User: The binder covers a patch of helices and adjoining loops on a bacterial phosphatidylinositol kinase. It is a minibinder of 89 residues. What does that surface offer it?

Target sequence: MNRKGKVFFNGTPAGVIEQNDDGYIFAYDKEYLEDKSSKPISLTLPMRDEPYTSKTIFPFFDGLIPEGWLLDIATNNWKLNPRDRMGLLLAVCGDCIGAVHIEEIKA

Starting binder sequence: NGEEEEIEEELRKLRAIHRKFMKGFSEVAKAASDEQKNDPFKIYMEGRHVARFARMLEEDLEDLLKRTKDEKAKRELRRMLRDLRRAFQ

Expert: The target's helices present aromatic and aliphatic side chains, including W69, L70, I73, W78 and V92, alongside polar D72 and N77. Its loops add P66, D95, I97 and exposed backbone groups. The binder meets this surface with helices 1 and 2. All structures and effects described here are computed predictions, with no binding measurements behind them.

User: Each round builds on the running best, initially the starting design. What does the binder edit M56A do?

Expert: It is predicted to diminish binding. M56, on helix 2, rests against the target's W78, and the alanine variant cannot be placed on the target reliably. A methyl group is probably too short to cover that tryptophan. M56 stays.

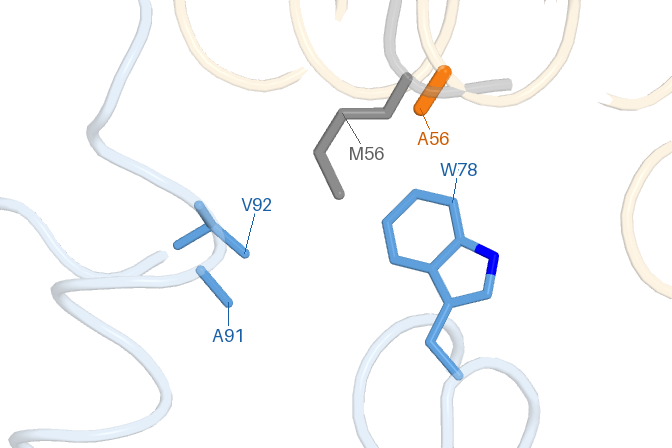
Binder edit M56A near target W78, A91 and V92, with the old side chain gray, the new one orange and target residues blue. The close-ups each come from a single predicted structure, whose polar contacts are dashed; the text counts only contacts that most of the models share.

User: What about I17L+H49A?

Expert: The predicted effect is negative, so neither edit is kept. I17 on helix 1 touches target N77 and W78, while H49 on helix 2 hydrogen-bonds to the backbone of target L64 and lies against P66 and L70. The variant has no dependable modelled arrangement. Alanine cannot supply that hydrogen bond, but this round does not separate the edits.

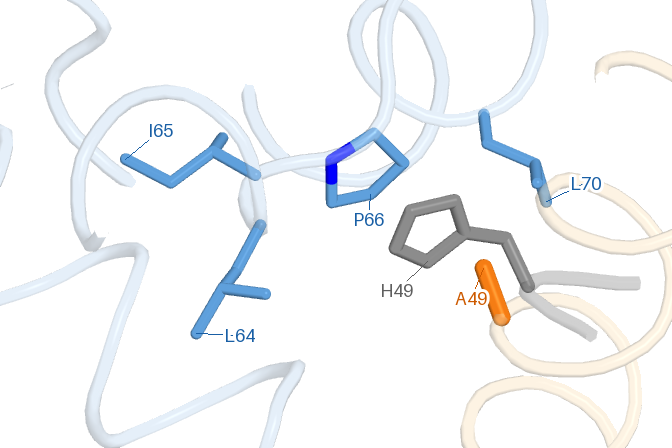
The H49A edit beside target L64, I65, P66 and L70.

User: How does V50A fare?

Expert: It is predicted to be beneficial and joins the running best. V50 on helix 2 presses against target W69, whereas alanine only grazes W69 and L70. Lighter contact does not itself explain a gain, though a smaller side chain may let the helix settle more comfortably around the tryptophan.

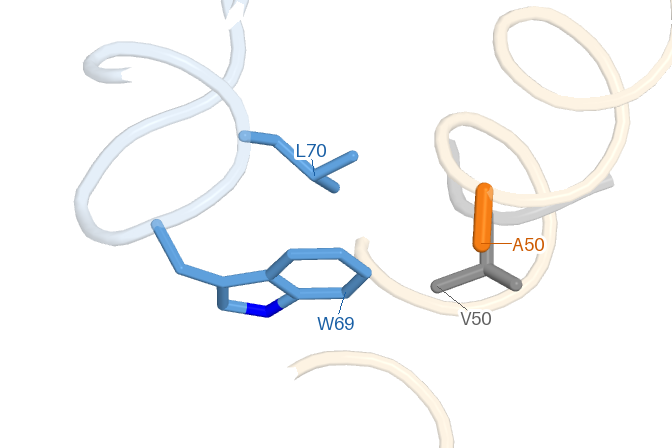
The V50A edit beside target W69 and L70.

User: And K20Y, on helix 1?

Expert: This edit is predicted to boost binding. Lysine forms a salt bridge with target D72, touches I73 and N77, and hydrogen-bonds to N77. Tyrosine instead lies against W69, D72 and I73 and hydrogen-bonds to D72. Its ring plausibly covers the nonpolar surface while its hydroxyl satisfies the acid.

Elsewhere, binder E46 gains contact with target L70 and binder R52 with target V92 and G94, while binder I17 loses target W78. K20Y is carried forward.

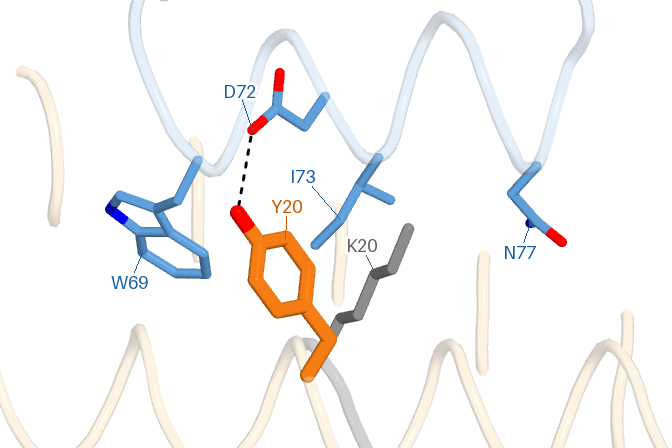
The K20Y edit with target W69, D72, I73 and N77.

User: What happens with F53M?

Expert: It is predicted to be deleterious. F53, on helix 2, sits among target P66, L70, I73, A74, W78 and V92. Methionine no longer reaches I73 or A74, suggesting that a flexible chain fills this hollow less well than a broad ring. Binder M56 picks up target V92, but binder Y20 and L57 lose their packing against target D72 and W78, respectively. F53 remains.

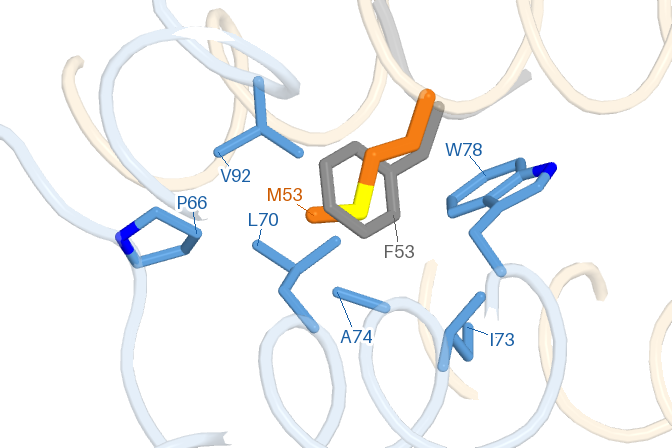
The F53M edit among target P66, L70, I73, A74, W78 and V92.

User: What does Y20K+H49A do?

Expert: The pair is predicted to diminish binding sharply and is set aside. It removes both the tyrosine lying on target W69, D72 and I73 and the histidine bonded to the target's L64 backbone, and no trustworthy complex emerges. Undoing K20Y probably costs something, but each edit's share is unresolved.

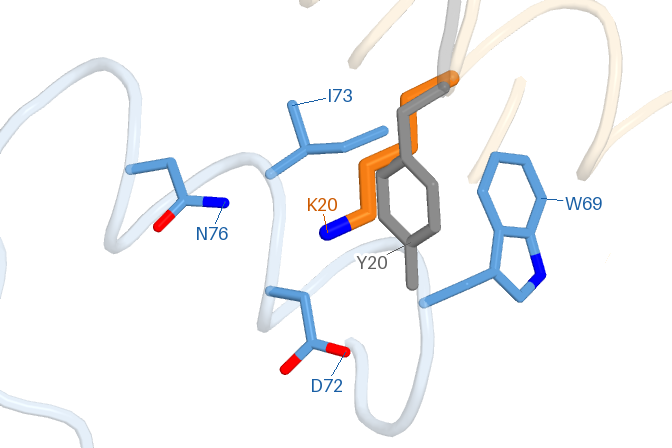
The Y20K edit near target W69, D72, I73 and N76.

User: How about A50F?

Expert: The predicted effect is strongly negative. In the running best, A50 sits against target W69; with phenylalanine, the binder's placement becomes uncertain. Since alanine also outperforms valine, there is likely too little room for a ring. Alanine stays.

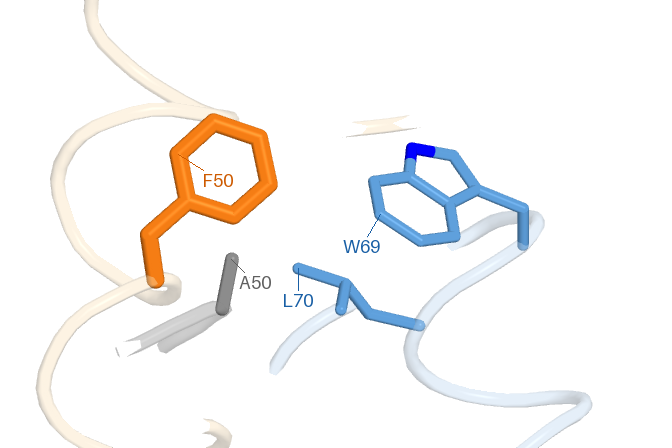
The A50F edit next to target W69 and L70.

User: What comes of F25L+M45K?

Expert: Together they are predicted to boost binding, and both enter the running best. Position 25 on helix 1 only brushes target W69 with either side chain. On helix 2, M45 contacts target L64 and I97, whereas lysine keeps L64, gives up I97 and hydrogen-bonds to the backbone of G63 and I65. Binder E46 also gains a hydrogen bond to target W69.

Lysine's amino group suits exposed backbone carbonyls, which could explain the gain, but neither edit is tested alone.

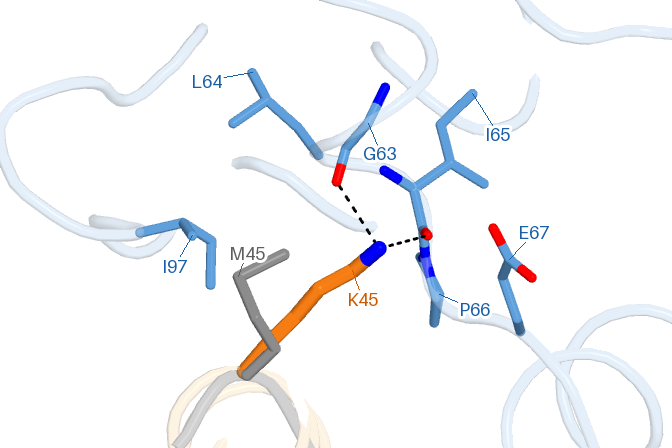
The M45K edit with target G63, L64, I65, P66, E67 and I97.

User: And H49A by itself?

Expert: It is predicted to be highly deleterious. Histidine hydrogen-bonds to the target's L64 backbone and touches P66 and I97; alanine retains only P66. Binder F41 also loses target I97, binder K45 loses its packing against target L64, and binder Y44 loses its hydrogen bond to the target's G98 backbone.

Binder F21, R48 and F53 gain contacts with target L70, the I97 backbone and P66, respectively, apparently without compensating. H49 seems to hold helix 2 against the loops, and it is retained.

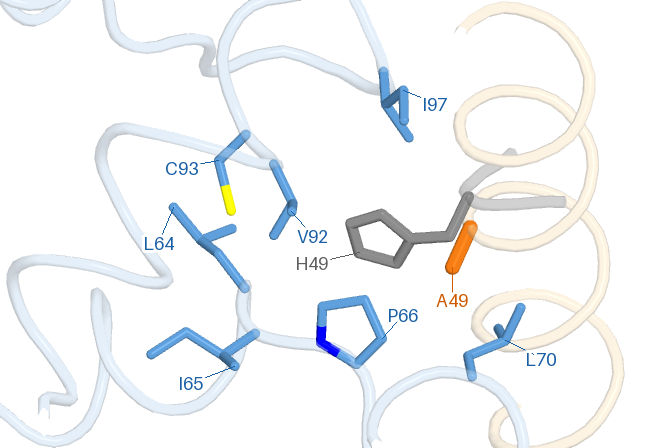
The H49A edit amid target L64, I65, P66, L70, V92, C93 and I97.

User: What is the outcome for H49M+F53I?

Expert: A large negative effect is predicted, leaving the running best unchanged. The variant finds no reliable docking position. Methionine cannot reproduce histidine's bond to the target's L64 backbone, and isoleucine offers less surface than phenylalanine to target L70, I73, A74, W78 and V92. Either or both could be responsible.

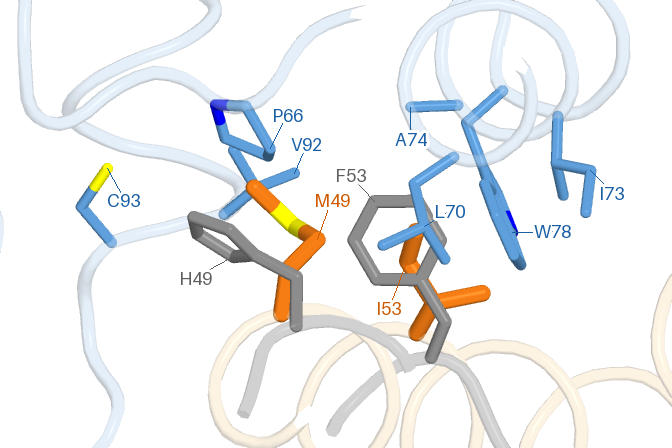
The H49M+F53I edits with target P66, L70, I73, A74, W78, V92 and C93.

User: What does F21D do on helix 1?

Expert: It is predicted to diminish binding greatly. F21 lies against target W69 and I73, and with aspartate the modelled complex is too uncertain to read. Burying a carboxylate against those nonpolar side chains would probably strip its water without offering a partner. F21 is kept.

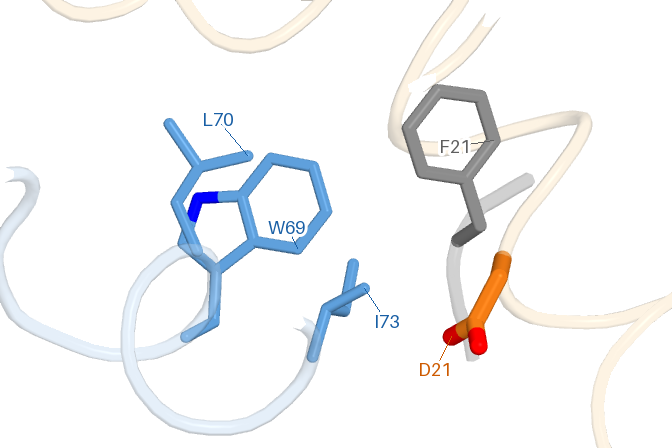
The F21D edit facing target W69, L70 and I73.

User: And A50Y?

Expert: Tyrosine here is predicted to be strongly deleterious and is dropped. Alanine just skims target W69 and L70, while the tyrosine variant has no convincing fit. As with phenylalanine, crowding is the likely cause: light contact need not mean spare room.

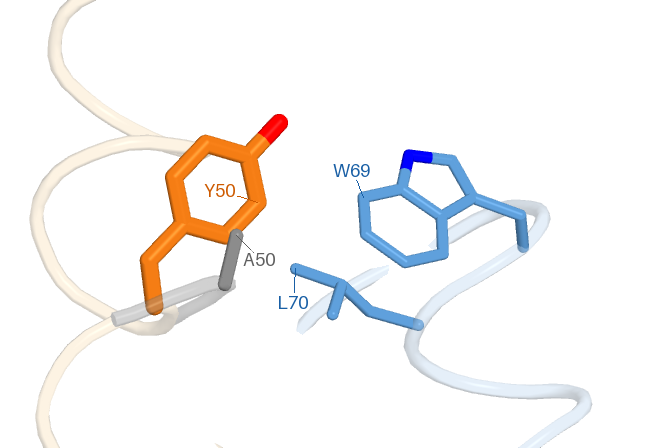
The A50Y edit alongside target W69 and L70.

User: How does R48L turn out?

Expert: Its predicted effect is negative. R48, on helix 2, hydrogen-bonds to the backbone of target C96 and leans on I97. Leucine makes only glancing contact with C96, I97 and G98, and binder F41 loses target I97 too. This loop seems to favor a long hydrogen-bond donor, so R48 stays.

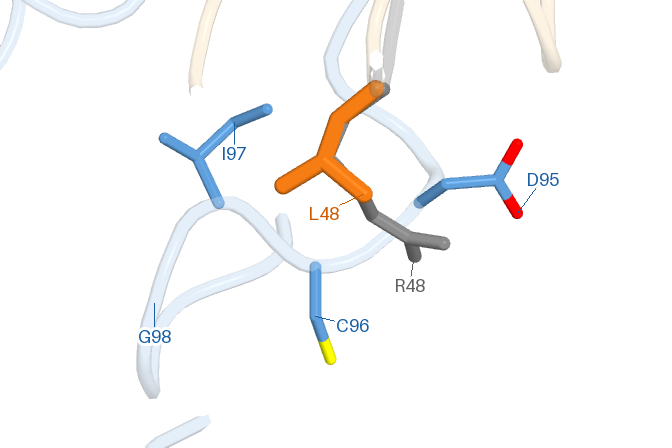
The R48L edit by target D95, C96, I97 and G98.

User: What about S26A?

Expert: It is predicted to be neutral. Neither serine nor alanine at this helix 1 position makes lasting contact with the target, which fits the lack of effect. The running best keeps serine.

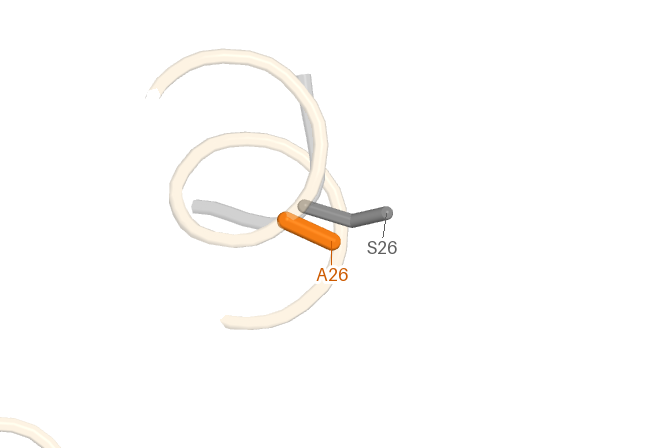
The S26A edit, with no target residue near enough to be drawn.

User: What does F53I do alone?

Expert: It is predicted to diminish binding substantially and is not adopted. Isoleucine keeps target L70 and W78 but loses I73, A74 and V92. Binder A50 and M56 gain target L70 and V92, respectively, yet binder Y20 stops packing against target D72, and binder F41 and Y44 lose their hold on target I97 and G98. A short, branched side chain probably cannot span the hollow as the ring does.

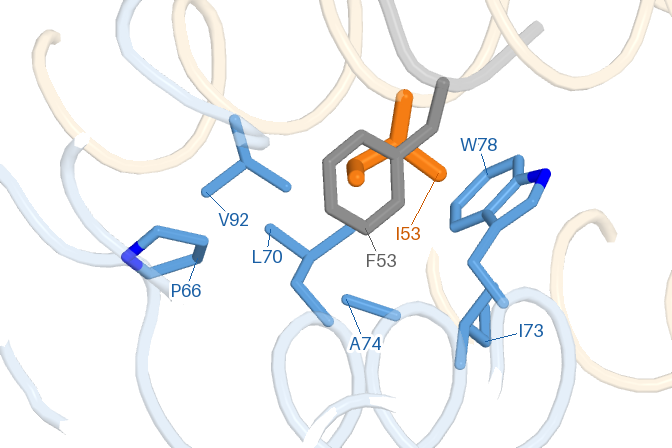
The F53I edit among target P66, L70, I73, A74, W78 and V92.

User: How does K45Q+A50F fare?

Expert: The combination is predicted to be severely deleterious, and neither edit is kept. It replaces the lysine bonded to the backbone of target G63 and I65 and puts a ring where alanine grazes target W69 and L70. No credible bound arrangement results. The earlier A50F round suggests that crowding could suffice, so the effect of K45Q remains unknown.

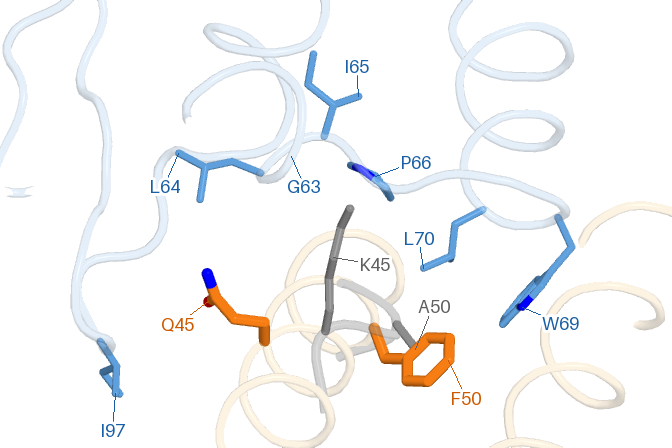
The K45Q+A50F edits with target G63, L64, I65, P66, W69, L70 and I97.

User: What happens with R48E?

Expert: The predicted effect is markedly negative. Arginine's bond to the target's C96 backbone and its packing against I97 give way to faint contact with both. Binder F41 loses target I97, and binder Y44 loses its bond to target G98. Glutamate cannot donate to a backbone carbonyl, and nearby target D95 may repel it, which could explain why it fares worse than leucine. Arginine remains.

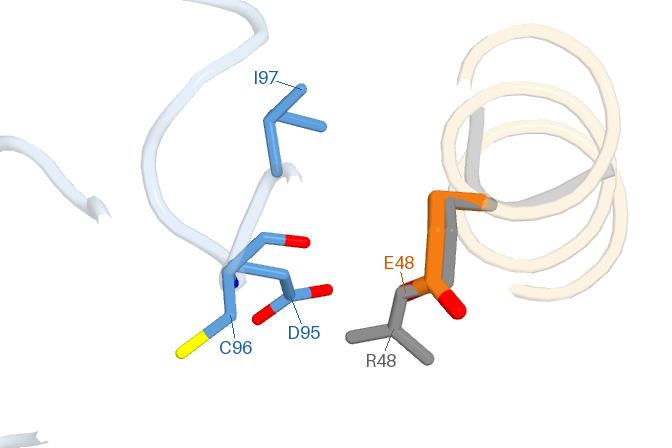
The R48E edit near target D95, C96 and I97.

User: And H49Q?

Expert: It is predicted to diminish binding, so histidine stays. Glutamine preserves the bond to the target's L64 backbone and the contacts with P66 and I97, so its own contacts do not explain the decline. Binder F53 gains target P66, while binder F41, Y44 and K45 lose contacts with target I97, G98 and L64, respectively. Histidine's ring may position those neighbours better, while the preserved bond may make glutamine less costly than alanine.

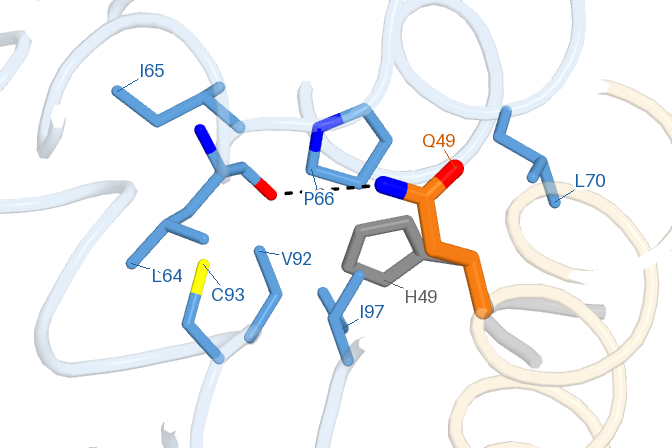
The H49Q edit amid target L64, I65, P66, L70, V92, C93 and I97.

User: Which design is best overall?

Expert: The one carrying K20Y+F25L+M45K+V50A. Together these edits are predicted to boost binding greatly over the start, and the interface is modelled with confidence.

Final binder sequence: NGEEEEIEEELRKLRAIHRYFMKGLSEVAKAASDEQKNDPFKIYKEGRHAARFARMLEEDLEDLLKRTKDEKAKRELRRMLRDLRRAFQ

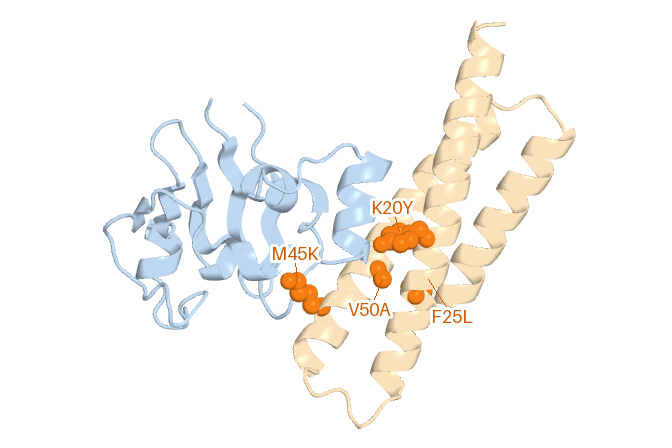
The whole final complex, with the target pale blue, the binder pale orange and side chains that differ from the start as orange spheres.

User: What does this target want from a binder?

Expert: Against the target's helices, the predictions favor aromatic side chains: binder F53 in the hollow lined by target L70, I73, A74, W78 and V92, and binder F21 and Y20 over target W69 and I73, with the tyrosine also bonding to D72. Binder position 56 does better with methionine than alanine against target W78, whereas position 50 should stay small beside target W69.

Along the loops, they favor side chains that hydrogen-bond to the target's backbone: binder H49 to target L64, and binder R48 to target C96. Binder K45 fits this pattern, although its support comes only in combination with L25.

The predictions argue against bulky rings at binder position 50, acids at 21 or 48, leucine at 48, methionine or isoleucine at 53, and replacing H49, even with a glutamine that keeps its hydrogen bond.